The target is a TusA family sulfurtransferase.

Target sequence: MGEAGEGHGITHRLDVLGFNCPVPVAKTREALEELANGNVLEVLADDPETLQDMPLLIGRGPHALLEVNKEEGEIRFVIEVKA

Starting nanobody, numbered sequentially along the chain: QVQLVESGGGLVQAGGSLRLSCAASGSISRLIVMGWYRQAPGKQREVVATSFRDGNTKYADSVKGRFTISRDNDKNTVDLQMNNLKPEDTADYYCRAIEVDDDGDVYNYWGQGTQVTVSS

In silico complex, binder last:
């Protein structure tokens, strides 16, 4: 799946590097509430708890989790907005 | 390392049903997401259904109400029951799993695919 430099047509980016639980999930929730159906949000985090918390957040809401990757301590989530 | 093996594809007439199965084998720490994707000839791969570790499920709008994903944590399998199939459901169907291992590393796994053909 790893197309070089190609995501899912990212429309918005949220940088929560350096933040710890619960901030990355809270900011992601807020961002998703402001986005429109079909928007694609890339979230960059480095708190390892996001690997547990982000899938739970997305699974309980309407949005789709398209990608989860981790490289050099940086965790990348790609979320498709369904509003 | 994890291997995903799909089965259950085939040829079916419109209105019919198929059940796809995906078994995960190998050394498995924690599968946080399992799901099904599909790719029709000349089209981009799209998500069909996703099963999260906490039991929540998601579906593409085009299959909602017709497809049901179910997961068996004891057997590390995820199944896709496909009812009321339409010619536009014709595609290669791929199983996907996302693992977080004991060191916190993330691995993305894909199956080799199983073909579903729906004739009108």
């Amino acid at each position: 799946m790893g197309e070089a430099g190609e995501g899912h047509g990212i429309t918005h980016r949220l940088d929560v590097l350096g933040f710890n639980c619960p901030v990355p999930v809270a900011k992601t929730r807020e961002a998703l509430e402001e986005l429109a159906n079909g928007n694609v949000l890339e979230v960059l985090a480095d708190d390892p708890e996001t690997l547990q918390d982000m899938p739970l957040l997305i699974g309980r809401g309407p949005h789709a989790l398209l990608e989860v990757n981790k490289e050099e301590g940086e965790i990348r989530f790609v979320i498709e907005v369904k509003a | 390392q994890v291997q995903l093996v799909e089965s259950g594809g085939g040829l079916v007439q419109a209105g019919g049903s198929l059940r796809l199965s995906c078994a995960a084998s190998g050394s498995i720490s924690r599968l946080i997401v399992m799901g099904w994707y599909r790719q029709a000839p000349g089209k981009q791969r799209e998500v069909v259904a996703t099963s999260f570790r906490d039991g929540n499920t998601k579906y593409a709008d085009s299959v909602k109400g017709r497809f049901t994903i179910s997961r068996d944590n004891d057997k590390n399998t995820v199944d896709l029951q496909m009812n009321n199939l339409k010619p536009e459901d014709t595609a290669d169907y791929y199983c996907r799993a996302i693992e977080v291992d004991d060191d916190g590393d993330v691995y993305n796994y894909w199956g080799q695919g199983t073909q579903v053909t729906v004739s009108s």

All structures and binding outcomes here are a computer model's predictions about the interface, not measurements.

## Variant 1: K58E/R96Y

The binder's K58, in CDR2, hydrogen-bonds to the backbone of target G61 and rests against P62. Its R96, in CDR3, bonds to the backbone of target L66. Here's what K58E/R96Y does: it lowers predicted affinity.

The model cannot place this variant reliably, so its contacts are unknown. Removing two positively charged hydrogen-bond donors may loosen the hold on the target backbone. We keep the starting design.

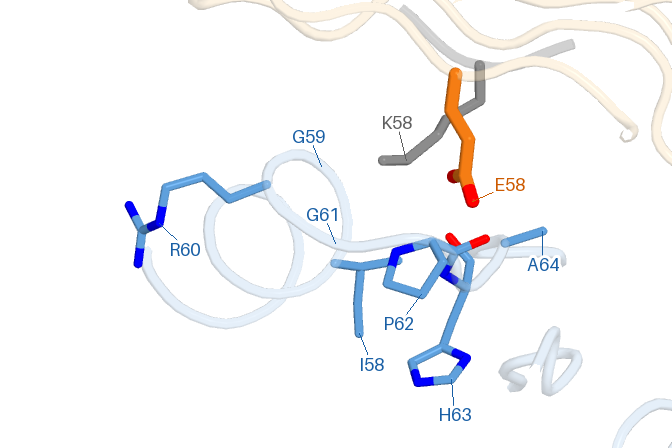
K58E beside target residues I58 through A64, with the old side chain in gray, the new one in orange and the target's residues in blue. These views use one predicted model apiece and draw its polar contacts as dashes; the text follows the consensus of the predictions, so the two can differ.

## Variant 2: G104L/D105E

In CDR3, G104 hydrogen-bonds through its backbone to target K70, and D105 forms a salt bridge with the same lysine. Computed for G104L/D105E: much tighter binding.

L104 keeps the backbone bond and adds packing against target P48, while E105 only grazes K70. Filling space that glycine leaves empty probably outweighs the lost salt bridge, though the two effects are not separated. Both mutations carry forward.

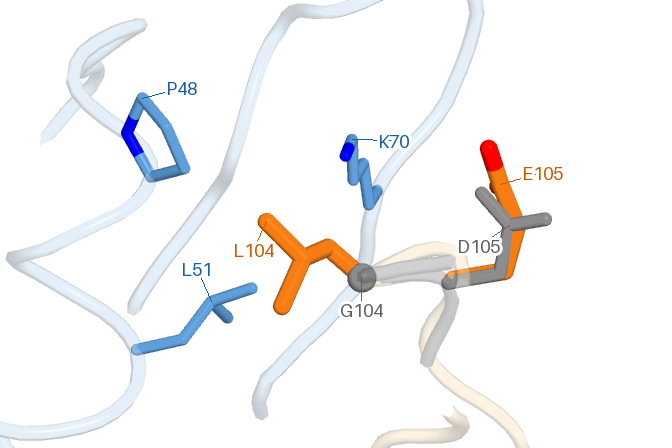
G104L/D105E with target P48, L51 and K70.

## Variant 3: I32N/E105Q

I32, in CDR1, lightly brushes target L51 and P55, and the binder's E105 has only marginal contact with target K70. The predicted effect of I32N/E105Q on binding is strongly unfavorable.

No dependable pose emerges to explain this. A polar asparagine may suit these nonpolar surroundings poorly, and glutamine removes a negative charge near the target lysine. Neither is kept.

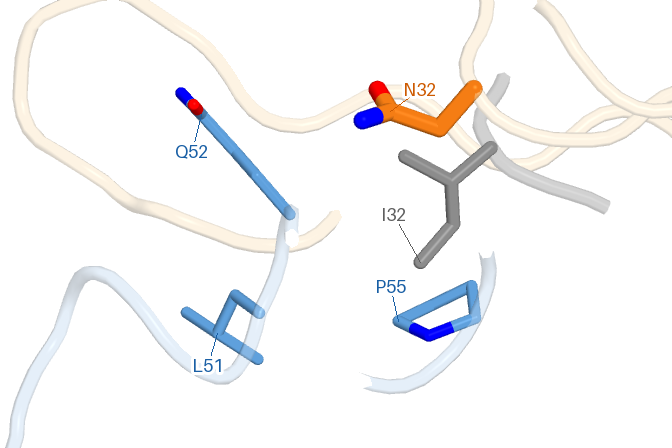
I32N near target L51, Q52 and P55.

## Variant 4: L104D/E105D

The binder's L104 lies against target P48 and makes a backbone bond to K70, which binder E105 hardly reaches. Model output for L104D/E105D: improved binding over the best design so far.

D104 retains the backbone bond and packs against both target P48 and L51, while D105 restores the salt bridge to K70. We adopt this design. It differs from the start only by G104D, so that mutation accounts for the net gain, plausibly by combining compact packing with negative charge near the lysine.

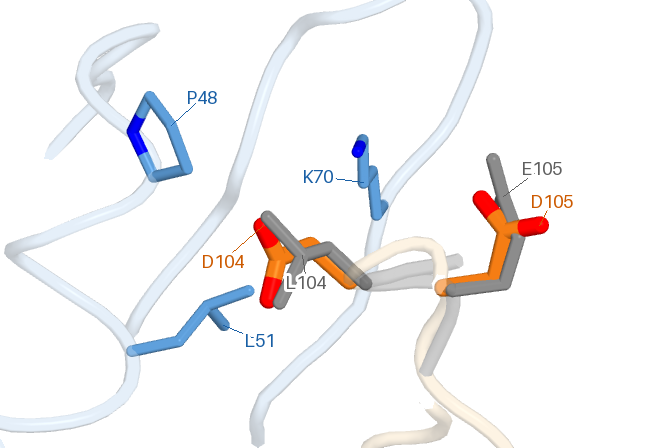
L104D/E105D with target P48, L51 and K70.

## Variant 5: F52Y/R96Y

F52, in CDR2, covers target P55, G59 and L65, while binder R96 bonds to the backbone of target L66. In the model, F52Y/R96Y sharply lowers affinity.

Y52 gains a hydrogen bond to the backbone of target L65 but loses P55, and Y96 makes no lasting contact. Both variants containing R96Y fare worse, suggesting that the arginine matters, although neither tests it alone. We discard the pair.

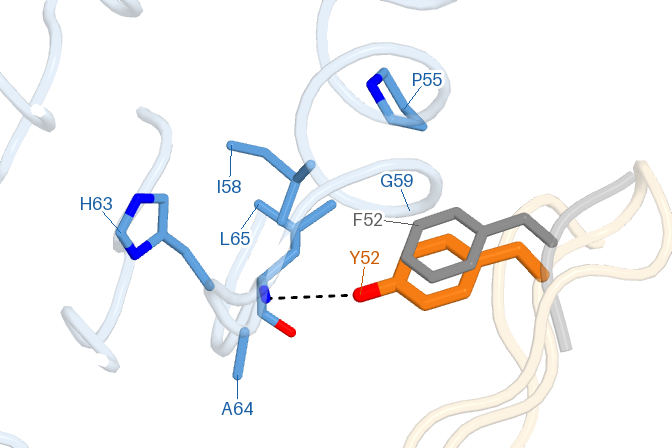
F52Y among target P55, I58, G59 and L65.

## Variant 6: I32L/D104W

The binder's I32 skims target L51 and P55. Its D104 packs against target P48 and L51 and holds K70 through a backbone bond. Computed for I32L/D104W: much weaker binding.

L32 remains peripheral, and W104 keeps the aspartate's contacts while adding target Q52, so the contacts do not explain the drop. Tryptophan's bulk, the missing charge or a change in CDR1 shape could each contribute. Variant 4 remains the best design so far.

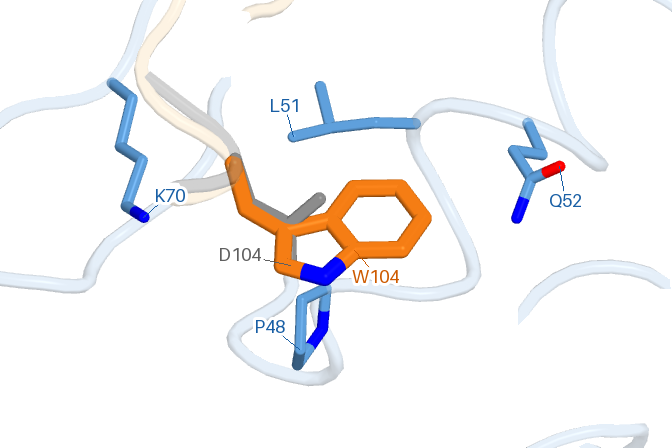
D104W with target P48, L51, Q52 and K70.

## Variant 7: R53F/K58N

R53, in CDR2, has no stable partner on the target. Binder K58 here bonds to the backbone of target I58, G61 and H63 and leans on G59. The expected effect of R53F/K58N on binding is favorable.

F53 lies against target Q52, P55 and L56, N58 bonds to the backbone of target H63, and F52 picks up target I58. Binder V106 loses target N69. The gain could come from the new aromatic packing, the shorter polar side chain at 58, or both. Both mutations carry forward.

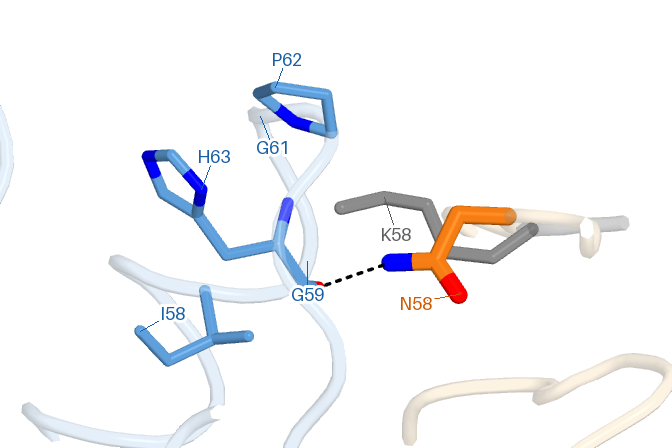
K58N beside target I58, G59, G61, P62 and H63.

## Variant 8: T57I/D105S

T57, in CDR2, just reaches target G59, and binder D105 forms the salt bridge with target K70. Model output for T57I/D105S: impaired binding.

Neither new side chain engages the target consistently, and binder F53 slips off target P55. Losing the charge pair with no new packing in return is a plausible cause. We stay with variant 7.

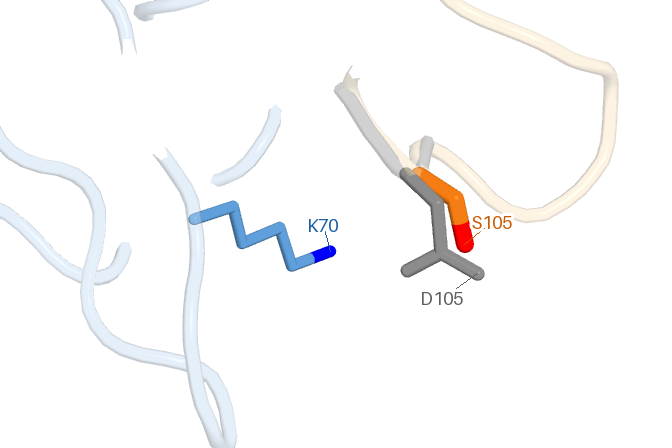
D105S and target K70.

## Variant 9: F53H/N58M

The binder's F53 rests on target Q52, P55 and L56, and its N58 bonds to the backbone of target H63. Here's what F53H/N58M is predicted to do: it lowers affinity.

The more polar H53 holds none of the phenylalanine's contacts. M58 touches target A64, but its side chain cannot donate a hydrogen bond. Either loss may be responsible, and we keep neither mutation.

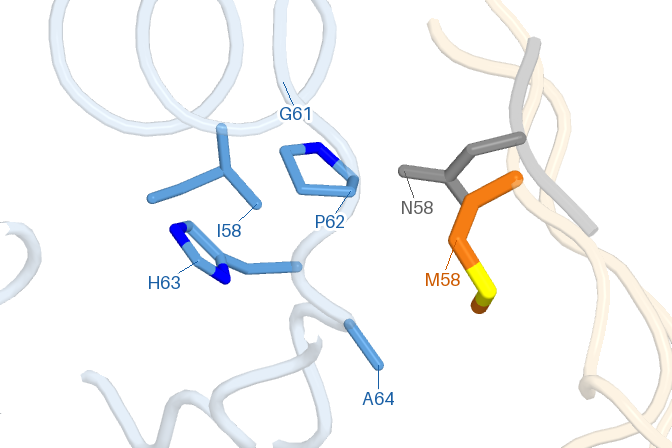
N58M near target I58 and G61 through A64.

## Variant 10: N56Y/D104Y

N56, in CDR2, sits against target G59, while binder D104 contacts target P48, L51 and K70. Computed for N56Y/D104Y: far weaker binding.

Y56 extends to target R60, which also gains a salt bridge with binder D54, but F53 loses target P55. Y104 preserves the aspartate's contacts. Together with variant 6, this hints that a large, uncharged ring suits position 104 poorly, though each case includes another mutation. The pair is dropped.

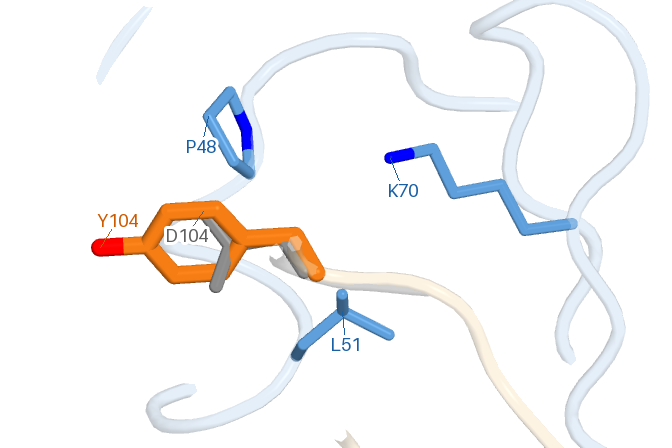
D104Y with target P48, L51 and K70.

## Variant 11: F53R/D104G

Two binder positions return to their starting residues: F53, which covers target Q52, P55 and L56, and D104, which meets target P48, L51 and K70. The modelled effect of F53R/D104G on binding is highly unfavorable.

R53 finds no steady partner, and G104 keeps only its backbone bond. Binder F52 also loses target L65, and D105 loses its salt bridge. Stripping packing from both loops seems to unsettle neighboring residues too. We retain variant 7.

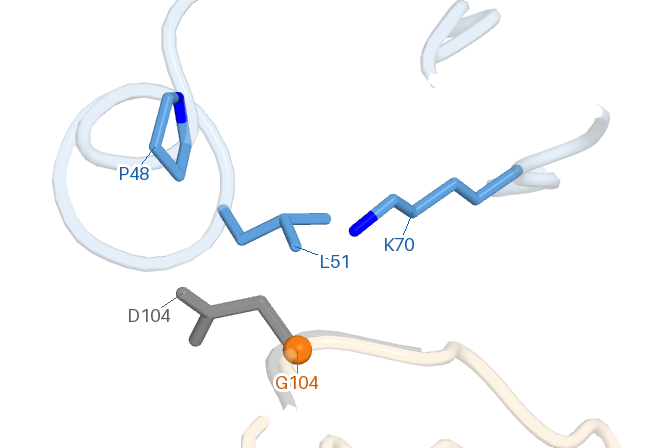
D104G with target P48, L51 and K70.

## Variant 12: D54I/N56S

In CDR2, D54 touches target L56 and N56 touches target G59. Model output for D54I/N56S: severely impaired binding.

Each replacement keeps its predecessor's contact, yet binder F53 loses target Q52, P55 and L56, while V106 regains target N69. Aspartate and asparagine often stabilize turns, so the cost may lie in an altered loop shape. Neither mutation is retained.

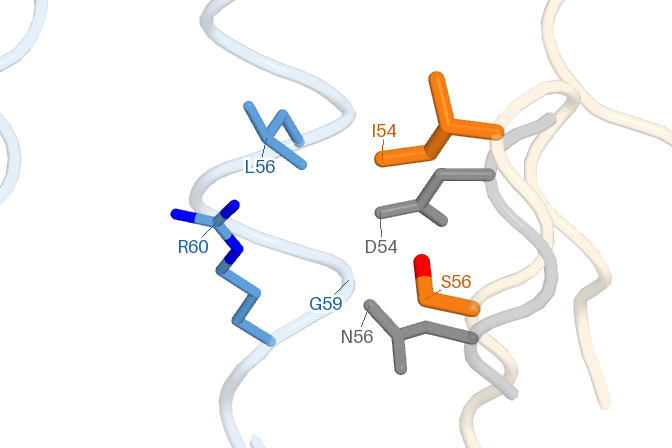
D54I/N56S beside target L56, G59 and R60.

## Variant 13: F52L

The binder's F52 packs against target P55, I58, G59 and L65. What F52L does in the model is raise affinity.

L52 keeps target I58 and L65, and the binder shifts. Its I32 now meets target V68, V33 meets target L65, and N56 bonds to the backbone of target I58, while F53 gives up its packing. The smaller hydrophobic side chain apparently lets CDR1 settle against the target's strand. F52L carries forward.

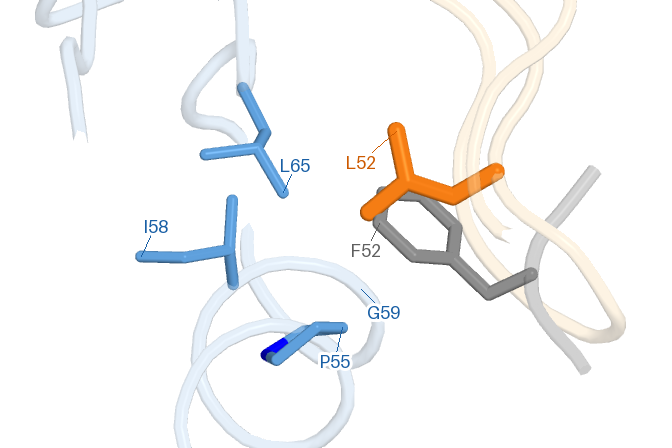
F52L among target P55, I58, G59 and L65.

## Variant 14: L52F/D54G

The binder's L52 contacts target I58 and L65, while its D54 now has no regular target contact. Computed for L52F/D54G: weaker binding.

F52 recovers target P55 and G59, G54 stays unengaged, and the pose moves. Some earlier contacts return, including the salt bridge from binder D105, but binder I32, V33 and framework V47 lose target V68, L65 and L66, respectively. That strand packing may be worth more than what is regained. We keep variant 13.

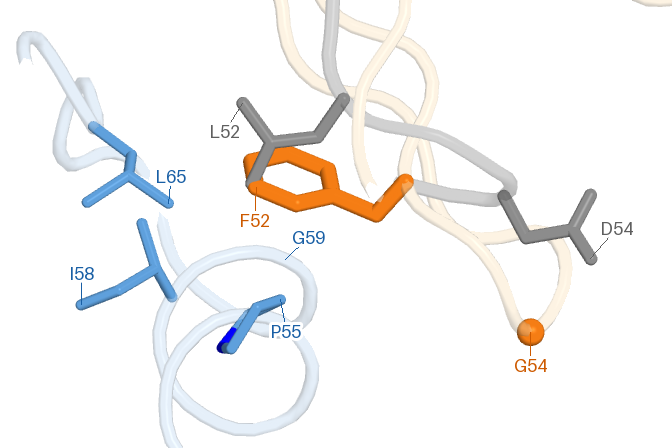
L52F/D54G with target P55, I58, G59 and L65.

## Variant 15: N58K

Binder N58 now bonds to the backbone of target P62 and H63 and rests against A64 and K82. The predicted effect of N58K on binding is strongly unfavorable.

K58 bonds to the backbone of target I58, G59, G61 and H63, and binder L52 and F53 reach target P55. However, I32 and V33 lose their strand contacts, and L52 loses target I58. Lysine's longer reach seems to buy hydrogen bonds at the expense of more useful packing. N58 stays.

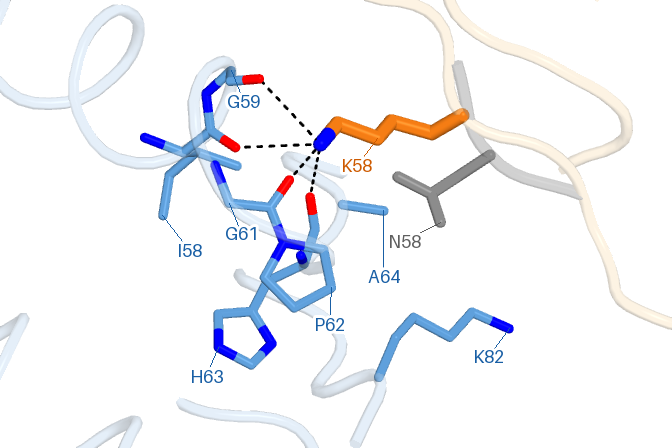
N58K with target I58, G59, G61 through A64, and K82.

## Variant 16: I98Y/D103Y

In CDR3, I98 lies against target E67 and V68, and D103 grazes target K70. Model output for I98Y/D103Y: greatly impaired binding.

Y98 bonds to the backbone of target L51 and packs against P55 and V68, while Y103 remains marginal. The binder repositions, and its I32, V33 and V47 lose their strand contacts. Extra bulk at 98 is a likely cause, though it is not tested alone. Both mutations are dropped.

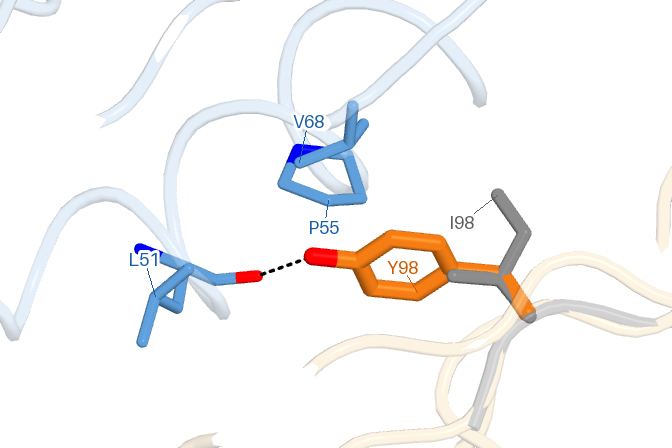
I98Y near target L51, P55 and V68, with the old binder laid onto the new pose.

## Variant 17: N108L

N108, in CDR3, hydrogen-bonds to the backbone of target V68. Here's what N108L does: it greatly lowers predicted affinity.

The resulting pose is too uncertain for its contacts to be read. Leucine resembles asparagine in size but has no polar side-chain group, which suggests that the hydrogen bond is an important anchor. N108 stays.

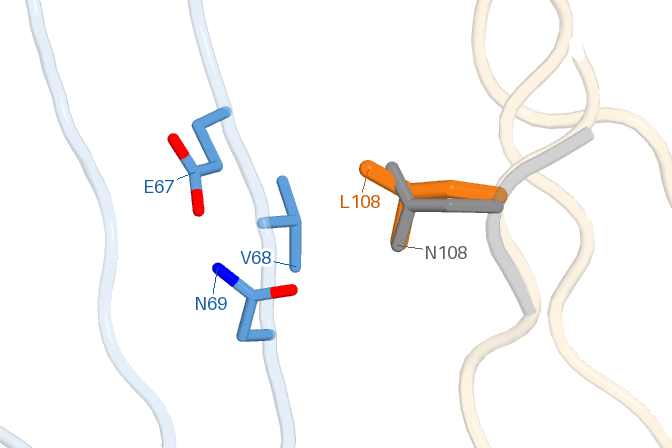
N108L beside target E67, V68 and N69.

## Variant 18: L31I/L52F

L31, in CDR1, makes no persistent target contact, and binder L52 sits against target I58 and L65. Computed for L31I/L52F: weaker binding.

I31 is likewise unengaged, while F52 covers target P55, I58 and G59. The pose shifts, bringing binder I32 and F53 onto target P55, but CDR1 loses its strand packing and N56 loses its bond to target I58. The resemblance to variant 14 suggests that phenylalanine at 52 favors a less effective pose. The pair is not kept.

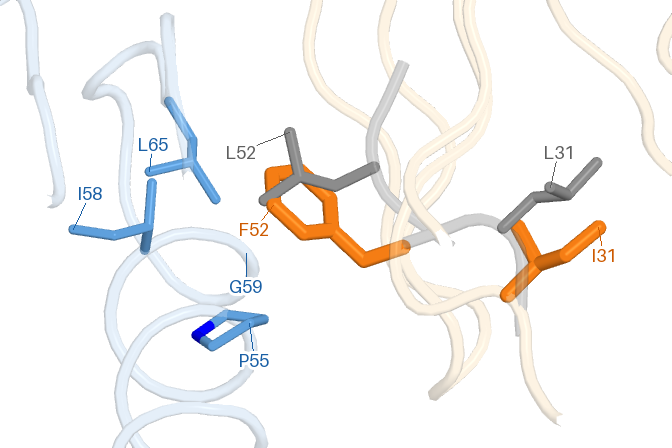
L31I/L52F with target P55, I58, G59 and L65.

## The resulting design

The best design overall is variant 13, carrying F52L/R53F/K58N/G104D. It is predicted to bind far better than the starting nanobody, and its interface is modelled with confidence.

Final sequence: QVQLVESGGGLVQAGGSLRLSCAASGSISRLIVMGWYRQAPGKQREVVATSLFDGNTNYADSVKGRFTISRDNDKNTVDLQMNNLKPEDTADYYCRAIEVDDDDDVYNYWGQGTQVTVSS

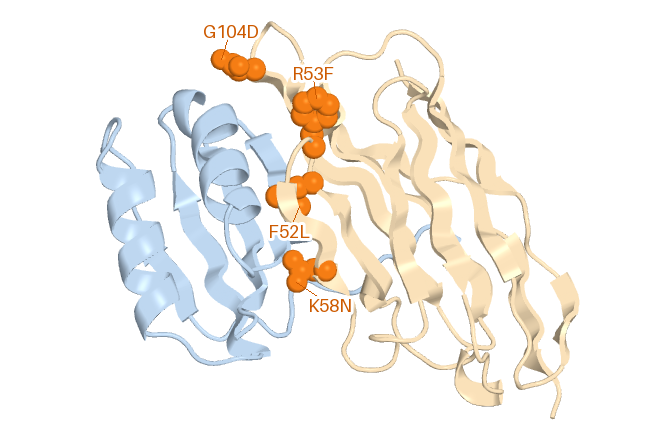
The whole final complex, with the target in pale blue, the binder in pale orange and the side chains that differ from the start as orange spheres.

## What this target wants from a binder

The predictions favor aliphatic side chains of modest size along the target strand from L65 to V68, supplied by binder I32, V33, V47, L52, I98 and V106. Leucine is preferred to phenylalanine at 52, apparently because it allows this packing. Nearby, binder V100, D104 and V106 gather around target L51. At 104, whose backbone bonds to target K70, aspartate is preferred to glycine.

They also favor polar side chains that can bond to the target's backbone: binder N56 and N58 along target I58 to H63, N108 at target V68, and R96 at target L66, with a salt bridge to E67. The packing of binder F53 and the salt bridge from D105 belong to earlier poses and do not carry the final interface.

The clearest mutations to avoid are N58K and N108L, each predicted to be very costly alone. Large aromatic residues at binder positions 96, 98 and 104 also look unfavorable, though that evidence comes only from paired mutations. Above all, the predictions favor preserving the strand packing and backbone anchors over adding contacts that displace them.